Fitting a helical minibinder to a MerR family regulator

The site on this target, a MerR family transcriptional regulator from Actinomycetes, poses a mixed chemical problem. Its largely helical surface sets leucines and valines beside acidic and basic side chains, so a binder has to cover greasy patches while accommodating the charges around them.

Target sequence: MRISELSARTGVSPRSLRYYEQQGLITADRRDNGYRDYTDDAVVTVLTIRSLYDLGFPSELIRVVLPCTTGEAVDQAVCRSVVDRVTGIRDDIAERVTHLARTRDTLTYFLSEQAAPGDAADRQGTGPARQAFLRQRFVPGAATATDD

Starting binder: SKKAVEDMKKTVRIFERRQLKLLKKMEEAPPERNPFYALLIGELYIAALSGAKEAREEEEDEELKEEYQKIIERVKKFYKKLQKKMEEIAKAK

Here is the predicted structure of the unmutated complex.
Amino acid sequence: MRISELSARTGVSPRSLRYYEQQGLITADRRDNGYRDYTDDAVVTVLTIRSLYDLGFPSELIRVVLPCTTGEAVDQAVCRSVVDRVTGIRDDIAERVTHLARTRDTLTYFLSEQAAPGDAADRQGTGPARQAFLRQRFVPGAATATDD
Amino acid sequence: SKKAVEDMKKTVRIFERRQLKLLKKMEEAPPERNPFYALLIGELYIAALSGAKEAREEEEDEELKEEYQKIIERVKKFYKKLQKKMEEIAKAK
């Protein structure tokens, strides 16, 4: 398929797809007619790249992790190196989760202090709009894989 | 469009094939690698789910939105089966 079809199928702009190619994350065949041709596997690869970027993975780490996502045979030394790097990212994510939890708790306390005495517990746990606000602020963009 | 729905079905089947290959690698690997393979399988799930949900949101035809919803349910159901298999692999090691 052409870059415009790949863009339409993935929701990733042609500019971003060219950036992915520049970073070595995707490749196109240039065979019979001299234009770029992408496979159906490229759609899955692009969606995976977008998901990893949305999680905050830098291009260098995506480049290392991405080959491992195909399930194909890869150099075992590369995959061992990826495990060590992924451990560091997991630890960074764990700290971010802890920070987000503290932020949520701080906001909950602040909101309970604005409430009348005796009603704080009900106000802390209520209000669909307040829960929606907090989810919206700390949920990654439209690309996130949240359950509806 | 009907074509976009069929394209998403093909995309989901490729995601599933990659997840199954990774599950086999997890089964063959030492148990300290289990979190790594589980991470990769989970990232493929998130990517597939997010792609299908975005396609549903962009679709204007309500009947085609229902088709995307069926695809989303398939993706979730398949991942649930994978989670059970990953738990079984972890217990066997």

Nothing here is measured in a lab; the structures and all outcomes are computed predictions. Each trial mutates the binder and is compared with the working design, the best so far.

Trial 1. What does Ile14→Phe + Lys25→Val + Ala47→Gln do? Ile14 rests against target Asp40, Asp41 and Val44, Lys25 against target Gly71, and Ala47 against target Leu47. Prediction: Computed binding goes down sharply, and the starting design stays. The variant has no reliable placement on the target. Larger side chains at 14 or 47 may crowd the interface, but no single mutation can be blamed.

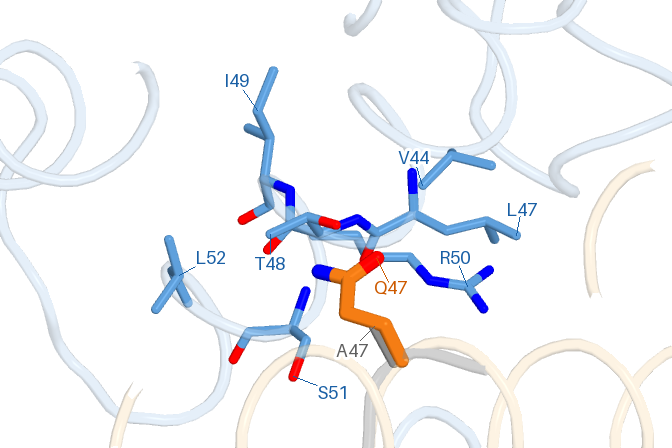
Ala47→Gln, overlaid on the earlier pose near target Leu47, Thr48 and Ser51, with the old side chain gray, the new one orange and target residues blue. Only one of the repeated predictions is pictured each time, with dashes for its possible hydrogen bonds; the text goes by what most predictions agree on, which may be fewer bonds.

Trial 2. How does Pro35→Glu fare? Pro35, in the binder's second helix, has no lasting contact with the target. Prediction: The mutation is predicted to boost binding and enters the working design. Glu35 makes no stable contact here either, so contacts do not explain the gain. Replacing a proline may let the helix adopt a more suitable shape.

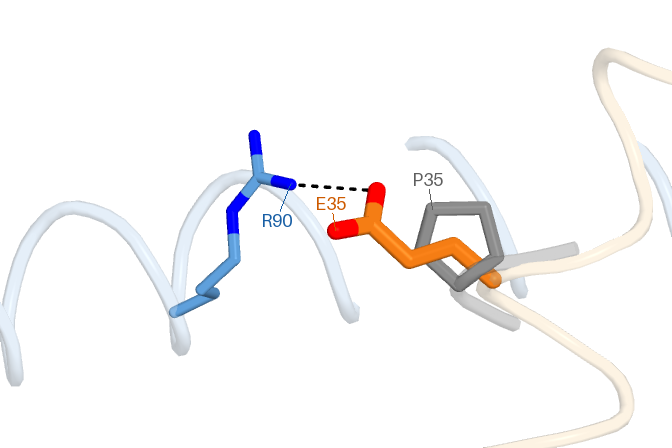
Pro35→Glu, shown with target Arg90.

Trial 3. What follows from Gly51→Ala + Glu54→Arg? In the second helix, Gly51 grazes target Leu47 and Arg50, while Glu54 forms a salt bridge with that arginine. Prediction: The pair is superior by the score and is carried forward. Ala51 packs against target Leu47, and Arg54 lies along target Arg50 despite their like charges. Alanine may fill a small gap and steady the helix, though the two effects are not separated.

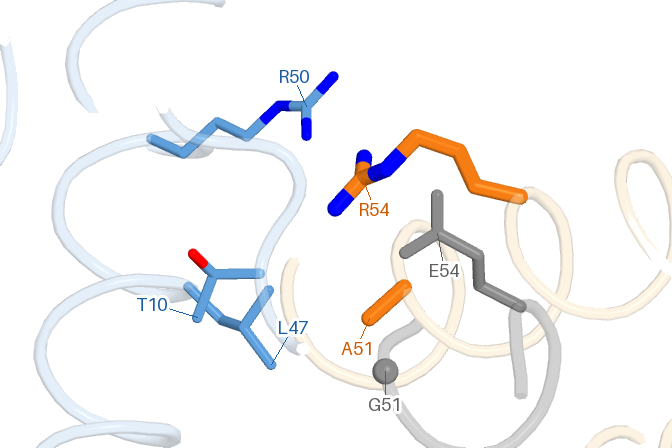
Gly51→Ala + Glu54→Arg, with target Thr10, Leu47 and Arg50.

Trial 4. What about Tyr45→Met + Ala47→His? Tyr45 has no regular target partner, and Ala47 just brushes target Leu47, Thr48 and Ser51. Prediction: The variant is predicted to bind far worse and is dropped. No dependable complex emerges. As in trial 1, position 47 has grown, which suggests limited room there, although losing Tyr45 could also disturb the binder's fold.

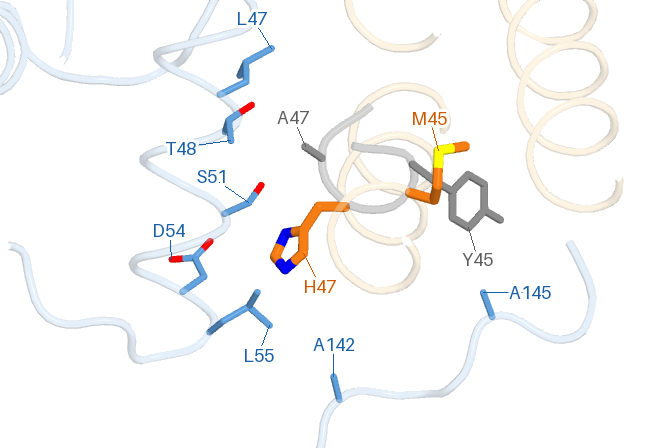
Tyr45→Met + Ala47→His, with target residues including Leu47, Thr48, Ser51 and Leu55.

Trial 5. How does Leu40→Lys + Ala47→Glu + Tyr79→Val compare? Leu40 leans on target Cys68, Ala47 lightly touches the stretch around target Thr48, and Tyr79, in the third helix, has no persistent target contact. Prediction: Predicted binding is greatly reduced, so the working design stands. The binding pose is again uncertain. Burying charges at 40 and 47 could be costly, and so could shrinking Tyr79.

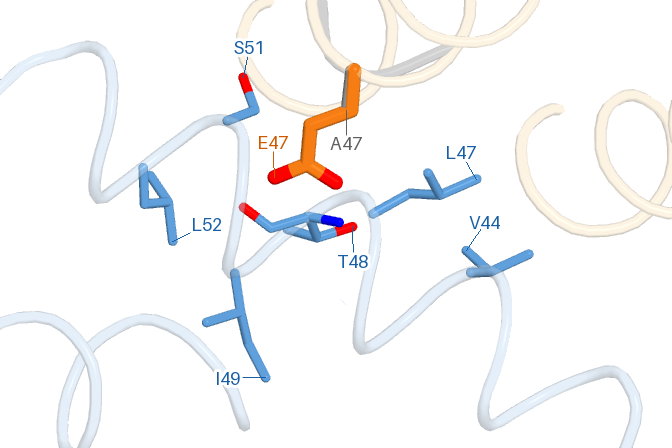
Ala47→Glu, overlaid on the earlier pose with target Val44, Leu47, Thr48 and Ser51.

Trial 6. Does Arg56→Ala matter? Arg56 sits in the second helix without a consistent target partner. Prediction: Predicted binding is essentially unchanged, and Arg56 stays. Alanine finds no partner either, as expected of a position outside the interface.

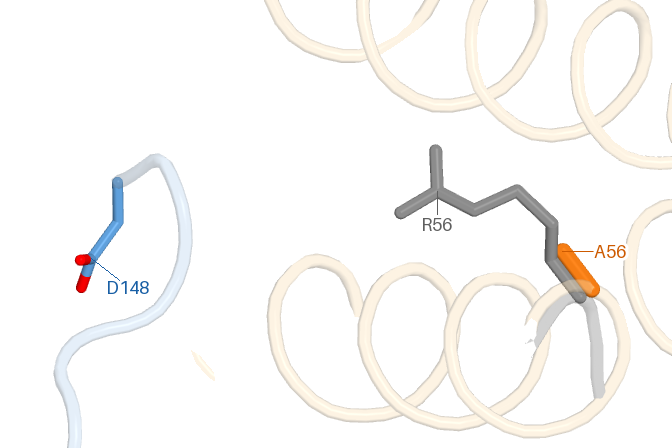
Arg56→Ala, shown with target Asp148.

Trial 7. What happens with Glu35→Gln? In the model of the current working design, Glu35 forms a salt bridge with target Arg90. Prediction: Computed binding holds about level, and Glu35 is retained. Glutamine loses the bridge and gains no stable contact. The gain in trial 2 therefore probably owes more to removing proline than to adding charge.

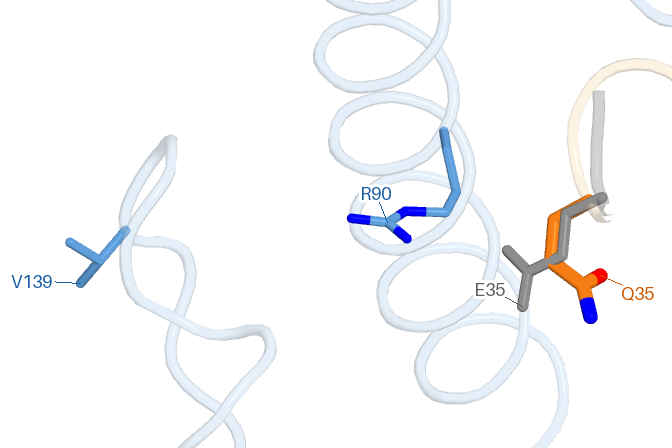
Glu35→Gln, with target Arg90 and Val139.

Trial 8. What is the effect of Lys53→Gln + Arg54→Pro? Lys53 touches Asp147 and Asp148 at the target's tail, and Arg54 lies against target Arg50. Prediction: The variant is about equal by the score and is not adopted. Neither new residue keeps a regular target contact, so these interactions appear dispensable. That hints that the gain in trial 3 does not depend on arginine itself.

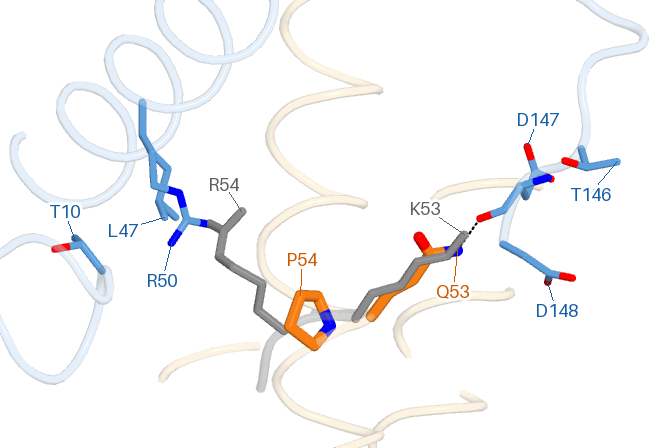
Lys53→Gln + Arg54→Pro, with target residues including Arg50, Asp147 and Asp148.

Trial 9. Where does Ala29→Glu + Glu43→Leu + Ala55→Lys lead? Glu43, in the second helix, presses on target Leu52; Ala29, in a loop, and Ala55 have no lasting target contacts. Prediction: Computed binding goes up substantially, and all three mutations join the working design. Leu43 packs against target Leu52 and Phe57, Lys55 hydrogen-bonds to the backbone of target Ala8, and Glu29 has no steady partner. Binder Arg33 also gains contacts with target Val74 and Cys79. Replacing a carboxylate with hydrocarbon beside a greasy patch is a plausible cause, but it is not tested alone.

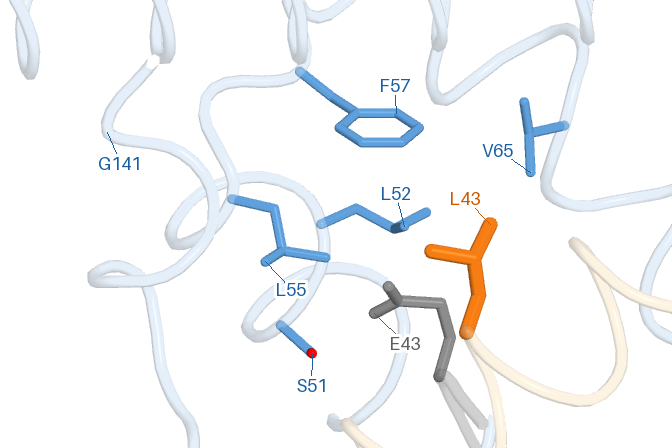
Glu43→Leu, with target residues including Leu52, Leu55, Phe57 and Val65.

Trial 10. What comes of Lys10→Arg + Phe36→Trp + Leu43→His? Lys10, in the first helix, pairs with target Asp40. Phe36 nestles among target Cys68, Val74, Cys79, Val82 and Val83, and Leu43 meets target Leu52 and Phe57. Prediction: The combination is predicted to diminish binding and is set aside. Arg10 keeps the salt bridge and His43 still reaches the same partners, but Trp36 retains only target Cys68. Tryptophan may be too large for the pocket, and histidine may be too polar for its neighbors.

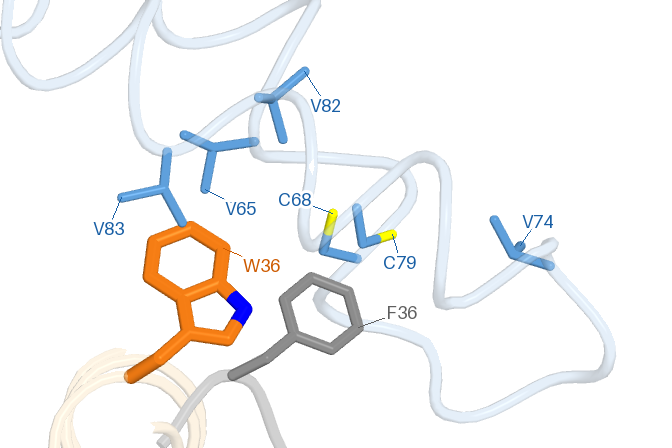
Phe36→Trp, with target Val65, Cys68, Val74, Cys79, Val82 and Val83.

Trial 11. How does Arg33→Met + Glu35→Phe + Leu39→Arg turn out? Arg33 hydrogen-bonds to target Gln76 and the backbone of target Val74, and rests on target Cys79. Glu35 now touches target Val83, and Leu39 target Val86. Prediction: The variant is inferior by the score and is not kept. Met33 shifts to target Arg80 and Val83, Phe35 stays on Val83, and Arg39 loses Val86. Binder Leu43 also slips off target Phe57. A charge in place of a hydrophobic contact at 39 is one possible cause.

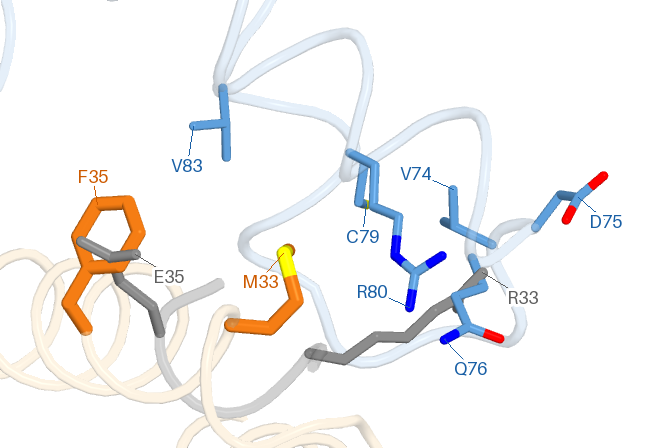
Arg33→Met + Glu35→Phe, with target residues including Val74, Gln76, Arg80 and Val83.

Trial 12. What does Leu22→Phe + Phe36→Leu + Lys53→Phe change? Leu22 lies on target Thr69, Phe36 occupies the pocket of cysteines and valines, and Lys53 now has no regular partner. Prediction: Predicted binding is reduced, leaving the working design as it is. Phe22 adds target Gly71 and Phe53 finds no partner, while Leu36 keeps only target Cys79 and Val83. Leucine may underfill the pocket, though the accompanying mutations could share the blame.

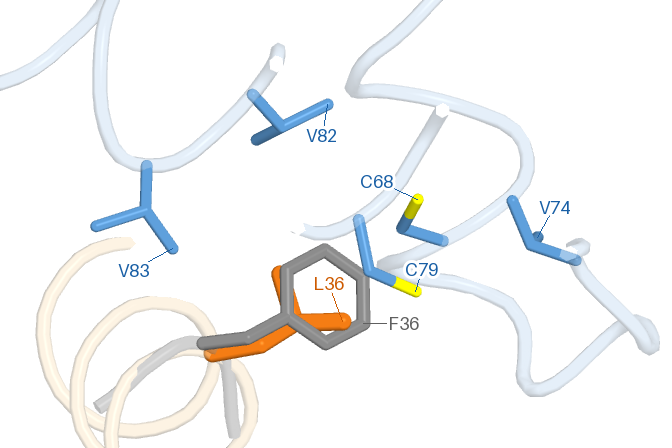
Phe36→Leu, with target Cys68, Val74, Cys79, Val82 and Val83.

Trial 13. What does Arg33→Met do by itself? Arg33 has its hydrogen bonds to target Val74 and Gln76 and its contact with target Cys79. Prediction: Computed binding hardly moves, and Arg33 remains. Methionine packs against target Gln76 and Cys79 without those hydrogen bonds, so they seem optional. The loss in trial 11 thus points toward the mutations at 35 or 39, or the combination.

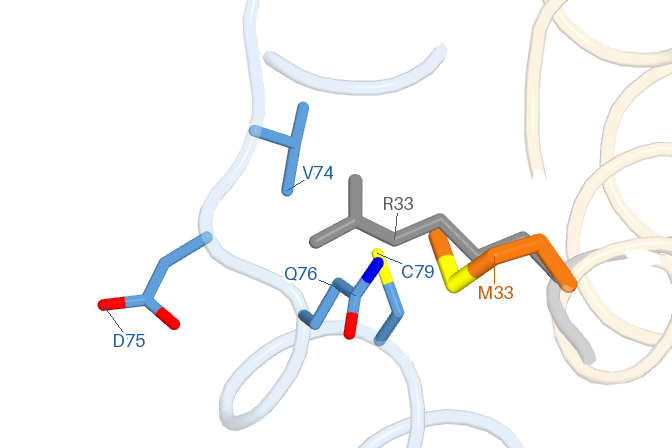
Arg33→Met, with target Val74, Asp75, Gln76 and Cys79.

Trial 14. How does the binder respond to Arg18→Tyr + Lys25→Arg + Leu40→Met? Arg18 forms a salt bridge with target Asp41, hydrogen-bonds to its backbone and to target Thr45, and covers target Val44. Lys25 touches target Gly71, and Leu40 target Cys68. Prediction: The variant is predicted to bind about as well and is not taken up. Tyr18 hydrogen-bonds to target Asp41 and packs against Val44 and Thr70. Arg25 bonds to the backbone of target Gly71, and Met40 spans target Val65 and Cys68. These contacts may offset the lost salt bridge.

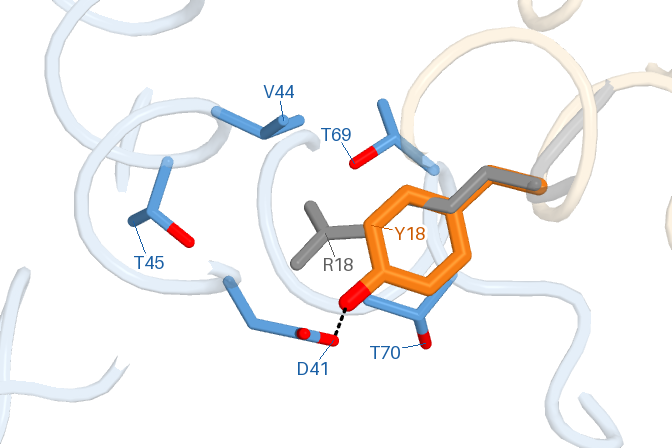
Arg18→Tyr, with target Asp41, Val44, Thr45, Thr69 and Thr70.

Trial 15. What results from Lys10→Gln + Lys53→Gly? Lys10 makes the salt bridge to target Asp40, and Lys53 has no stable target contact. Prediction: Predicted binding is much the same, and both lysines stay. Gln10 only skims target Asp40, and Gly53 has no partner. The bridge appears to contribute little, perhaps because water competes for it.

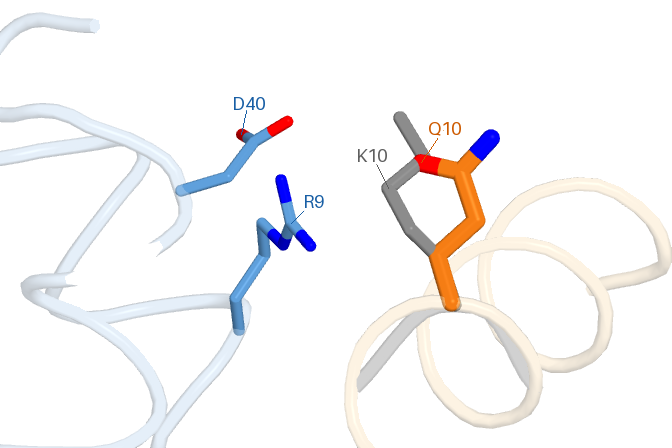
Lys10→Gln, with target Arg9 and Asp40.

Trial 16. How does Asp7→Glu + Phe15→Tyr perform? In the first helix, Asp7 touches target Arg9 near the like-charged target Glu5, while Phe15 covers target Val44 and Leu47. Prediction: The pair is roughly level by the score and is not carried forward. Glu7 forms a salt bridge with target Arg9, and Tyr15 hydrogen-bonds to target Thr48 and the backbone of Val44 but leaves Leu47. Binder Lys3 and Thr11 lose their polar contacts, so gains and losses may cancel.

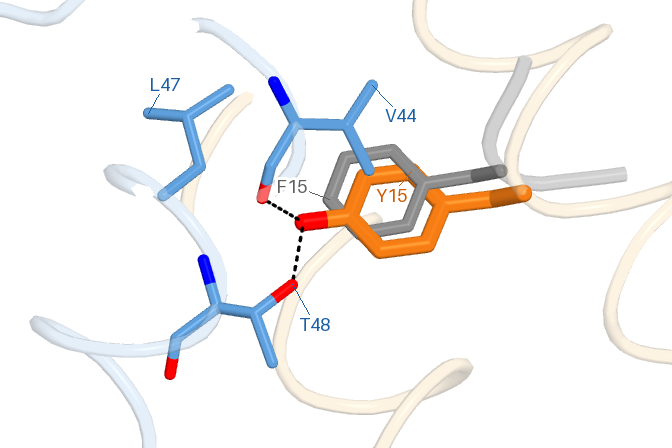
Phe15→Tyr, with target Val44, Leu47 and Thr48.

The best design overall comes from trial 9 and carries Ala29→Glu + Pro35→Glu + Glu43→Leu + Gly51→Ala + Glu54→Arg + Ala55→Lys. It is predicted to bind far better than the starting design, with a confidently modelled interface.

Final binder: SKKAVEDMKKTVRIFERRQLKLLKKMEEEPPERNEFYALLIGLLYIAALSAAKRKREEEEDEELKEEYQKIIERVKKFYKKLQKKMEEIAKAK

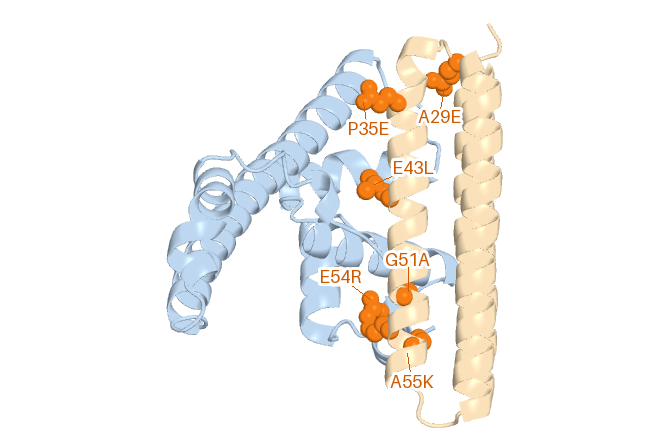
The whole final complex, with the target pale blue, the binder pale orange and side chains that differ from the start as orange spheres.

For this target, the predictions favor well-fitted hydrophobic side chains along the binder's second helix: Phe36 in the pocket of cysteines and valines, Leu39 on target Val86, leucine or methionine at 40 on target Cys68, Leu43 on target Leu52 and Phe57, and small alanines at 47 and 51. On the first helix, Ile14 and an aromatic ring at 15 cover target Val44, while position 18 offers a hydrogen-bond donor to target Asp41. Individual polar contacts at 10, 33 and 35 appear replaceable.

The predictions argue against proline at 35 and, less directly, against enlarging Ala47, resizing Phe36, or putting charged or polar residues at 39, 40 and 43. Those latter cautions rest on combined mutations, so each remains an inference.